# Side-chain replacements in a minibinder against a Paenibacillus radical SAM protein

Target, a radical SAM protein from Paenibacillus sp. 598K (possibly a single domain of it): MPEQAFLKRCRELLERGVEFSVGTVGVREAFDAIASMRQMLPPQVYMWVNAYKDRPDYYTLEELEWLSGIDPLFGYNTHDYESKGRPCQAGVDVFYVQGDGRVKRCYKDRQVIGHLYRDGLERLSAPRLCRMERCDCYIGYIHLPGALPEGLYGERKLERIADSAAITSSSRR

Starting binder, 66 residues: GRPLEGVSVTISIDEDNNVSLAVDYDDDVDVDDVVRLLRRILKFLFPRVYDESESISAIIERIRSQ

This is the structural model for those sequences.
Amino acid sequence: MPEQAFLKRCRELLERGVEFSVGTVGVREAFDAIASMRQMLPPQVYMWVNAYKDRPDYYTLEELEWLSGIDPLFGYNTHDYESKGRPCQAGVDVFYVQGDGRVKRCYKDRQVIGHLYRDGLERLSAPRLCRMERCDCYIGYIHLPGALPEGLYGERKLERIADSAAITSSSRR
Amino acid sequence: GRPLEGVSVTISIDEDNNVSLAVDYDDDVDVDDVVRLLRRILKFLFPRVYDESESISAIIERIRSQ
């Protein structure tokens, strides 16, 4: 998407009172674009980075540090979380809803568990074991119990906006 | 209306009624349509709290204070 069109969308969302964050994929060929976008975005708009996970040890220490300067929680996104057979909040209090109303547990699990407008979410809520070998999508690992420290996201968990207390603690060095 | 193609919403509702949303949508999707979808979802899930005159953020705050 052209940068000016994307920025216009961001301004429109802010004017409508939508709290949001901006996500990008942290591949090396995109680093210049990520830097440019961070400079153009209003400072109150949180920017998070989805780690490239198809190659182990993809990032140098310098690259990790730079991306963590943009997204303080980036380091947690670089991990490959084993998930198969483990309980998960996906499908309990977190649901992935498609535009046509179909409901899935999460972004990665393609099994449809119901329909929002027919079933509601409360009736669909049930403990389920994860069917995915790895929890490696941009957001799903935050629902896997024990994967992350408590309190990292506060009230804005899915926006991936770090709790300001957590950011302050991390940057005290 | 008709289903909105190219948009998906992840919804989290914790024990304290903190609502969190993540929206994925294609570049050609109109922001007005995304906002309408979000409002439809919130109106359906929280009909007693939903108010057409309030912003999405204000509705979420009212849900949280239930």

In the starting model, the binder's first strand paired with the target's backbone along Asp93, Phe95, Val97 and Gly99, and both binder strands touched target Leu158. The binder's first helix reached from target Arg9, Leu13 and Arg16 to a patch around Leu116, Tyr117 and Leu121.

All structures and binding effects reported here were computed, not measured. Each round modified the best design so far, called the reference, and was compared with it.

## Round 1

With leucine 21 to methionine and valine 29 to phenylalanine, predicted binding was enhanced, and the variant became the reference.

Binder Val29, in a loop, had offered only a backbone hydrogen bond to target Arg9. Phe29 kept it and also lay against target Phe6, Arg9 and Leu13, a largely hydrophobic surface suited to an aromatic ring. Binder Met21, on the second strand, only grazed target Leu158 and Glu159, as leucine had. The ring seemed the likelier contributor, but neither replacement was tested alone.

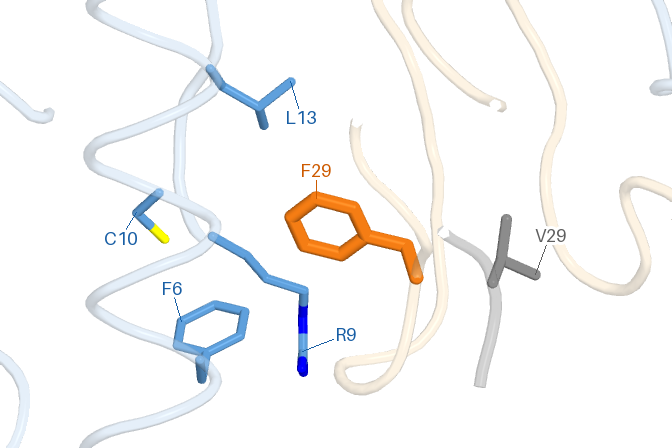
Valine 29 (gray) to phenylalanine (orange), with target Phe6, Arg9, Cys10 and Leu13 in blue. Here and below, any dashes link polar atoms that lie close in one sampled model; the text counts only contacts that most of the models share.

## Round 2

The isoleucine 56 to alanine variant was predicted to bind less tightly than the reference and was set aside.

From the binder's second helix, Ile56 had brushed target Arg16, Gly17 and Val18, whereas alanine made no lasting contact. The larger side chain may have filled space at the interface rim or supported the binder's fold.

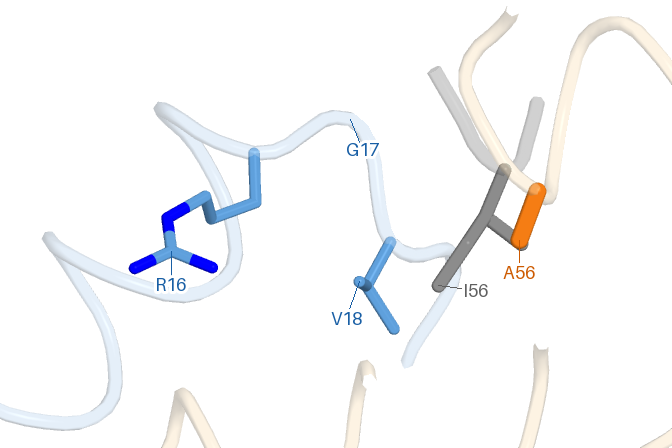
Isoleucine 56 to alanine, with target Arg16, Gly17 and Val18.

## Round 3

Phenylalanine 44 to tryptophan reduced modelled target engagement and was not kept.

Phe44, on the binder's first helix, had rested on target Leu116, Tyr117 and Gly120. Tryptophan held the first two, reached Leu121 and Leu124, and hydrogen-bonded to the backbone of Asp119. However, binder Ile11 exchanged target Val97 and Leu121 for Phe95, and binder Ile41 lost target Leu116. The bigger ring apparently gained its contacts at its neighbours' expense.

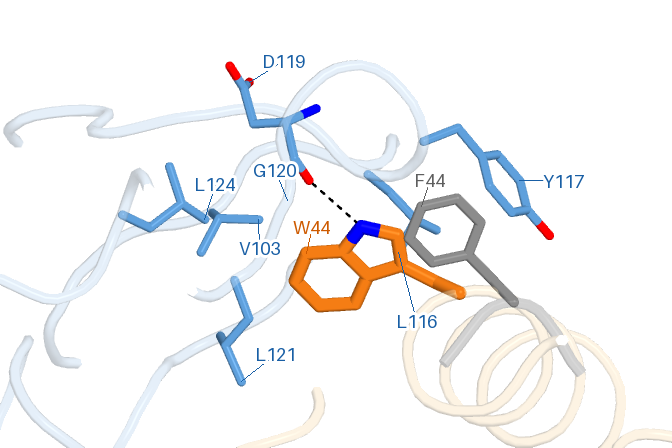
Phenylalanine 44 to tryptophan, among target residues including Leu116, Tyr117, Asp119 and Leu121.

## Round 4

When serine 12 to methionine and valine 31 to arginine were made, predicted recognition deteriorated sharply, and both were discarded.

No reliable binding arrangement emerged. In the reference, Ser12 on the first strand had hydrogen-bonded to the backbone of target Asp93, which a methionine side chain could not reproduce. Binder Val31, on the first helix, had sat against target Arg9, Glu12 and Leu13. An arginine there would bring bulk and positive charge close to target Arg9 and Arg16. Either replacement could have been responsible.

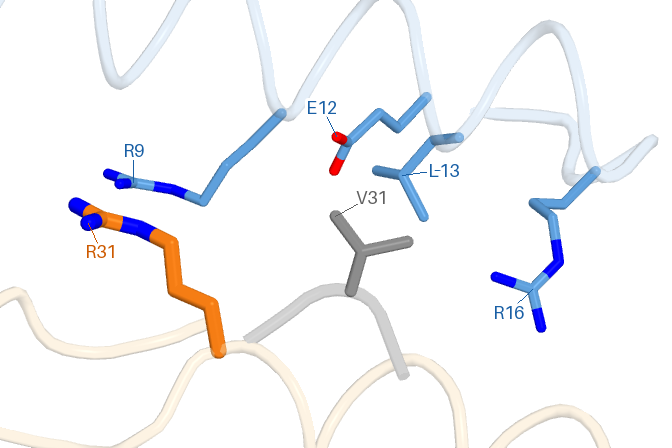
Valine 31 to arginine, laid onto the earlier pose, with target Arg9, Glu12, Leu13 and Arg16.

## Round 5

With serine 8 to threonine and serine 57 to isoleucine, computed affinity slipped, so the reference stood.

Thr8, on the binder's first strand, still touched target Tyr96 but lacked serine's hydrogen bond to it. Ile57, on the second helix, still touched target Gly17 but lost the bond between their backbones. Branched side chains may have disturbed these close approaches, though their separate effects were unresolved.

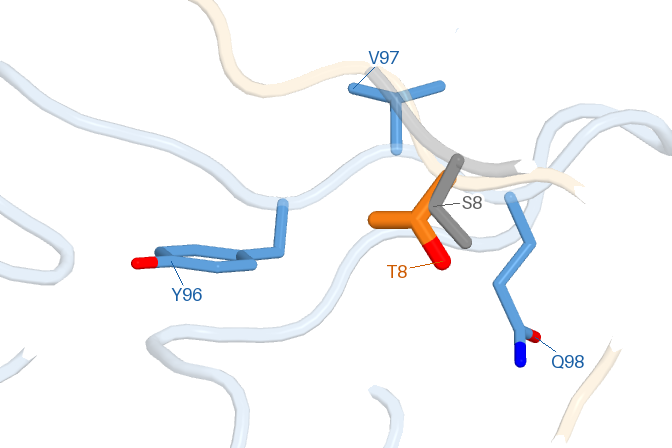
Serine 8 to threonine, with target Tyr96, Val97 and Gln98.

## Round 6

In the presence of leucine 37 to proline, predicted binding was greatly diminished, and the variant was dropped.

Binder Leu37 had packed against target Gly99, and the variant could not be placed with confidence. Proline lacks the backbone NH that a helix needs, so it probably distorted the first helix as well as removing that contact.

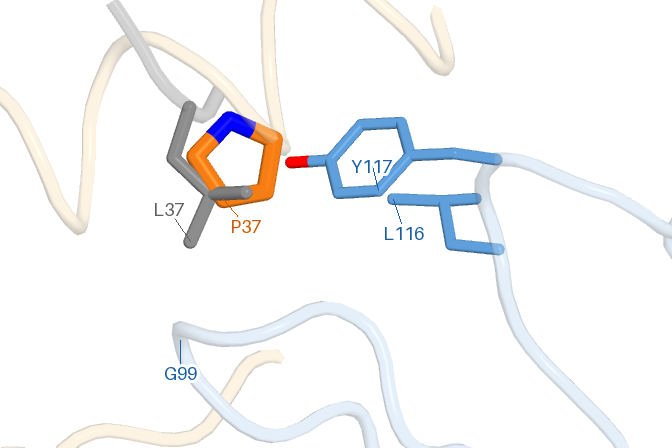
Leucine 37 to proline, with target Gly99, Leu116 and Tyr117.

## Round 7

The arginine 40 to phenylalanine variant was expected to bind less tightly and was not retained.

Both side chains lay against target Tyr117 from the first helix, while binder Leu37 lost target Gly99 in the variant. A flexible, charged arginine may have suited the tyrosine better than a rigid ring, but the contacts offered little explanation.

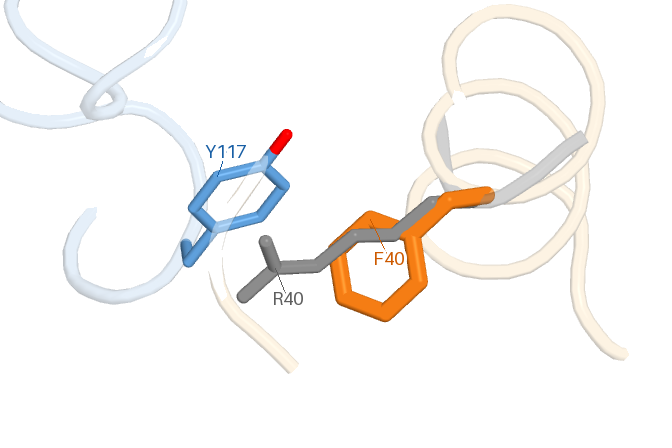
Arginine 40 to phenylalanine, with target Tyr117.

## Round 8

Valine 9 to phenylalanine lowered predicted engagement, leaving the reference unchanged.

Binder Phe9 kept the backbone bond to target Val97 and added side-chain packing, but the binder shifted. Along the same strand, Thr10 lost target Leu158, Ile11 lost target Leu121, and Ser12 lost its bond to target Asp93. The ring was probably too large for the original strand placement, and new contacts elsewhere did not compensate.

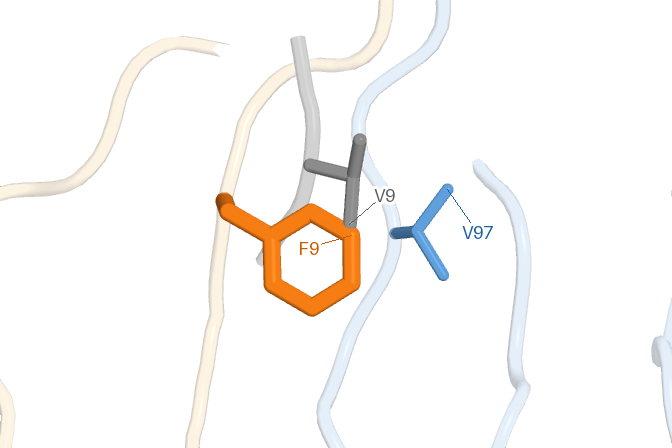
Valine 9 to phenylalanine, with target Val97 and the old binder laid onto the new pose.

## Round 9

After tyrosine 25 to phenylalanine, modelled recognition continued essentially unaltered, and the reference kept its tyrosine.

This binder loop residue went from skimming target Phe6, Leu13 and Phe20 to packing on Leu13. The hydroxyl seemed dispensable, although removing it brought no clear benefit.

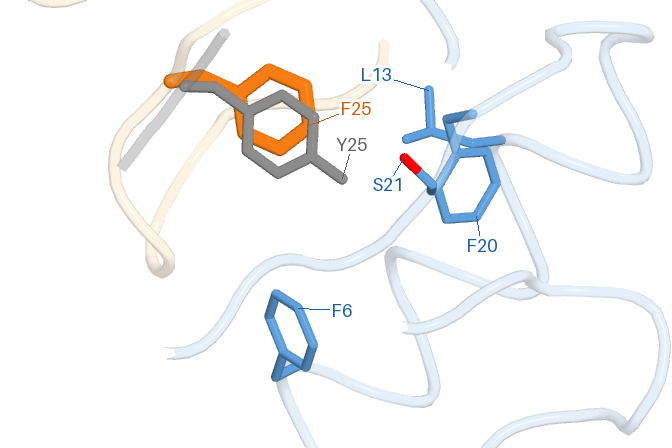
Tyrosine 25 to phenylalanine, with target Phe6, Leu13, Phe20 and Ser21.

## Round 10

With valine 34 to aspartate, computed affinity fell steeply, and the replacement was rejected.

Binder Val34, on the first helix, had only lightly touched target Leu13, yet the variant had no dependable pose. A carboxylate in this hydrophobic setting would probably be costly to strip of water, and aspartate may also have destabilised the helix.

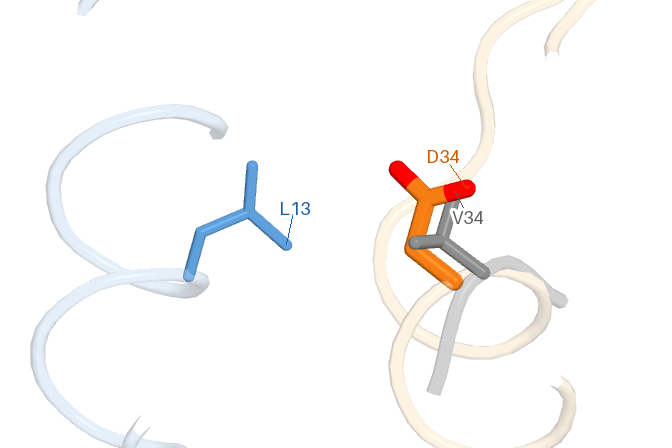
Valine 34 to aspartate, laid onto the earlier pose, with target Leu13.

## Round 11

With phenylalanine 29 to tyrosine and aspartate 32 to proline, predicted binding was diminished, and neither was kept.

The variant's placement was uncertain. Tyrosine added a hydroxyl to the ring that had lain on target Phe6, Arg9 and Leu13. Proline, early in the first helix, removed the charge with which binder Asp32 had formed a salt bridge to target Arg16. The two effects could not be separated.

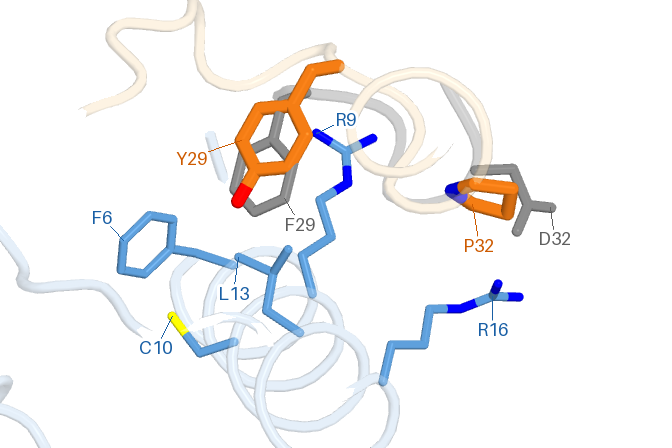
Phenylalanine 29 to tyrosine and aspartate 32 to proline, with target Phe6, Arg9, Leu13 and Arg16.

## Round 12

The variant carrying isoleucine 11 to leucine and leucine 37 to isoleucine was predicted to bind less tightly and was set aside.

No trustworthy pose was obtained. Binder Ile11 had paired with the backbone of target Phe95 and packed on Val97 and Leu121, while binder Leu37 had met target Gly99. Isoleucine generally favors strands and leucine helices, so either swap may have fitted its backbone less well despite unchanged size.

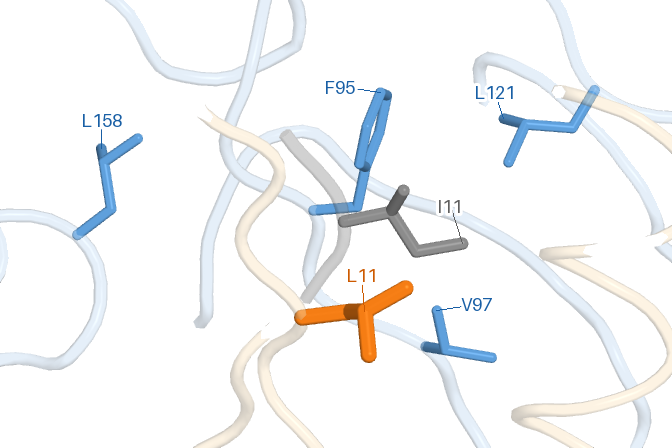
Isoleucine 11 to leucine, with target Phe95, Val97, Leu121 and Leu158.

## Round 13

Aspartate 24 to serine with valine 35 to leucine reduced modelled engagement, and the reference stood.

Asp24, on the binder's second strand, had hydrogen-bonded to target Tyr138 and formed a salt bridge with Arg160. Binder Val35, on the first helix, had touched target Arg16. Lost charge or added bulk could have accounted for the result, but the variant's pose was too uncertain to tell.

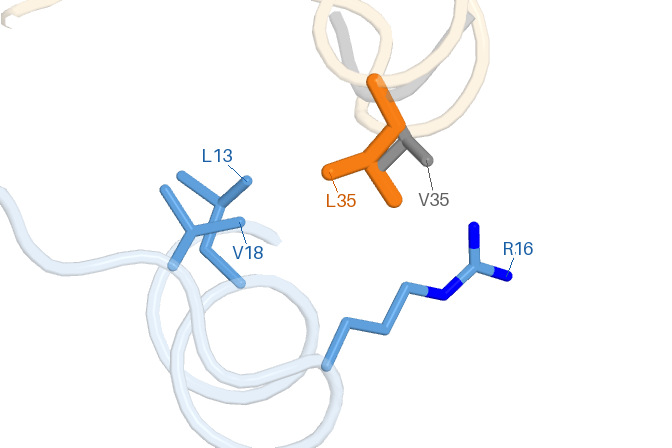
Valine 35 to leucine, with target Leu13, Arg16 and Val18.

## Round 14

When leucine 4 to isoleucine was made, predicted recognition improved, and this variant became the reference.

In the binder's N-terminal loop, leucine had grazed target Gly99, and isoleucine grazed both Gly99 and Asp100. Binder Ile11 meanwhile lost target Leu121. These contacts did not explain the gain, though the branched residue may have steadied the loop.

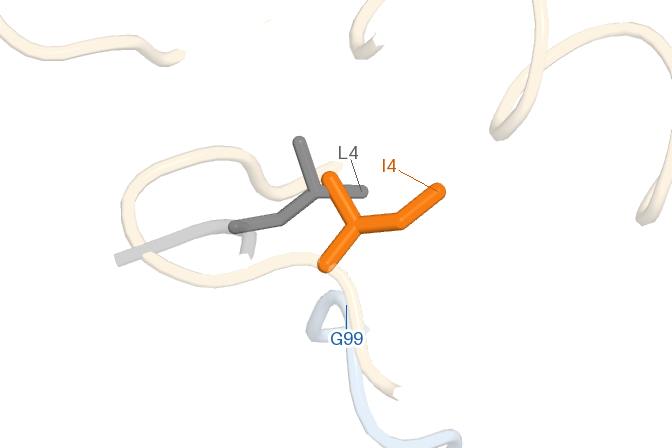
Leucine 4 to isoleucine, with target Gly99.

## Round 15

With aspartate 16 to asparagine and leucine 45 to alanine, computed affinity climbed, and both were carried forward.

Binder loop position 16 made no sustained target contact in either form. Ala45, on the first helix, still touched target Leu121, and binder Ile11 regained that residue. Binder Arg40 added a hydrogen bond to target Tyr117, while binder Phe44 lost target Gly120. Alanine may have let the helix settle more closely, but the removal of a negative charge could also have contributed.

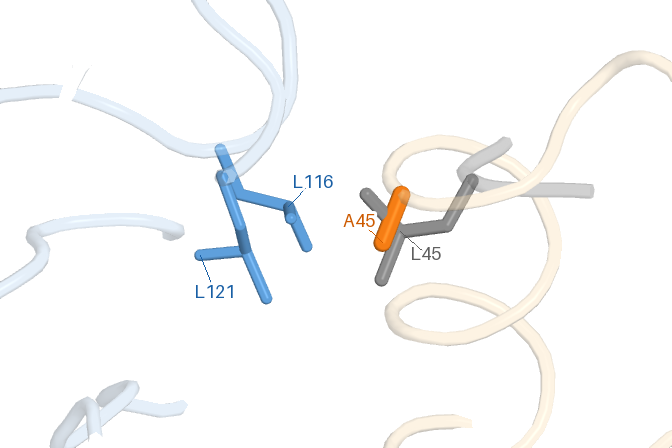
Leucine 45 to alanine, with target Leu116 and Leu121.

## Round 16

In the presence of valine 23 to proline, predicted binding was enhanced, giving a new reference.

Neither residue, on the binder's second strand, made steady contact with the target. A like-charge approach between binder Arg64 and target Arg156 disappeared. Proline may have adjusted the binder's shape enough to relieve that repulsion, but the link was indirect.

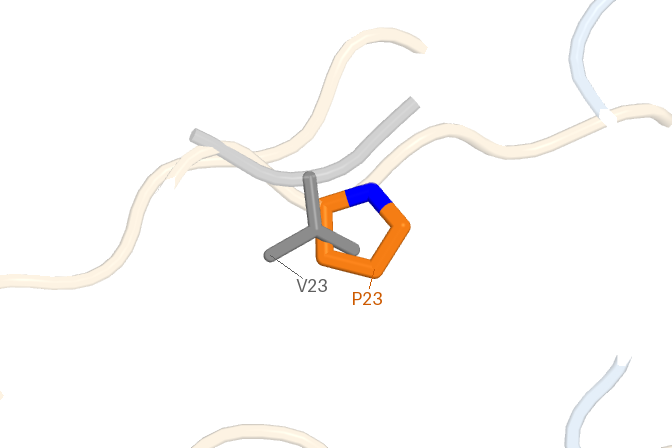
Valine 23 to proline, with no target residue close enough to be drawn.

## Round 17

The variant with proline 3 to leucine and isoleucine 11 to lysine was predicted to bind far less tightly and was discarded.

The binder adopted a different pose. Its loop position 3 left target Asp100 for Val25, Ala33, Ile34 and Met37. Binder Lys11 lost the backbone pairing with target Phe95 and the packing on Phe95 and Leu121, merely skirting Leu158 and Glu159. A charge at this hydrophobic strand position was a plausible cause, though it was not tested alone.

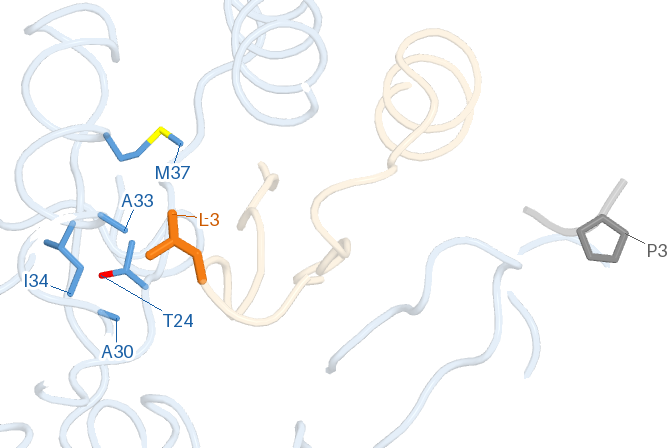
Proline 3 to leucine, with the old binder laid onto the new pose, near target Thr24, Ala30, Ala33, Ile34 and Met37.

## The final design

The best design came from round 16 and carried Ile4, Asn16, Met21, Pro23, Phe29 and Ala45. Its modelled interface was confident, and its predicted binding was far better than the starting binder's.

Final binder: GRPIEGVSVTISIDENNNVSMAPDYDDDFDVDDVVRLLRRILKFAFPRVYDESESISAIIERIRSQ

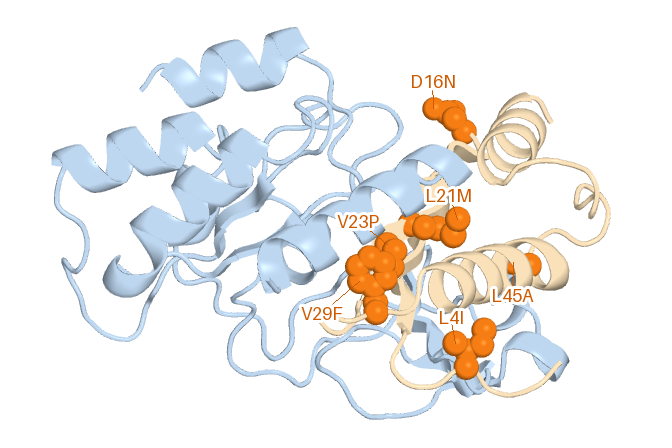
The final complex, with the target pale blue, the binder pale orange and side chains that differ from the start as orange spheres.

## What the predictions favored for this target

The predictions favored a binder strand paired with the target's backbone from Asp93 to Gly99. That strand did best with compact valine at binder position 9 and isoleucine at 11, facing target Phe95 and Leu121. Binder Ser8 and Ser12 supplied small hydrogen-bonding side chains, and Ile4 was preferred in the preceding loop.

Against the target helix bearing Phe6, Arg9, Leu13 and Arg16, the favored binder had Phe29, small hydrophobic residues at 31, 34 and 35, and Asp32 for a salt bridge. Toward target Gly99, Leu116, Tyr117 and Leu121, it presented Leu37, Arg40, Phe44 and Ala45. It also retained Asp24 and Ile56, and benefited from Pro23 away from the interface. Preferences at positions changed only in pairs remained tentative.

The predictions argued against larger rings at binder positions 9 and 44, proline within the first helix, and charge at hydrophobic position 34 and probably at 11 and 31. Extra contacts did not help when they displaced the surrounding packing.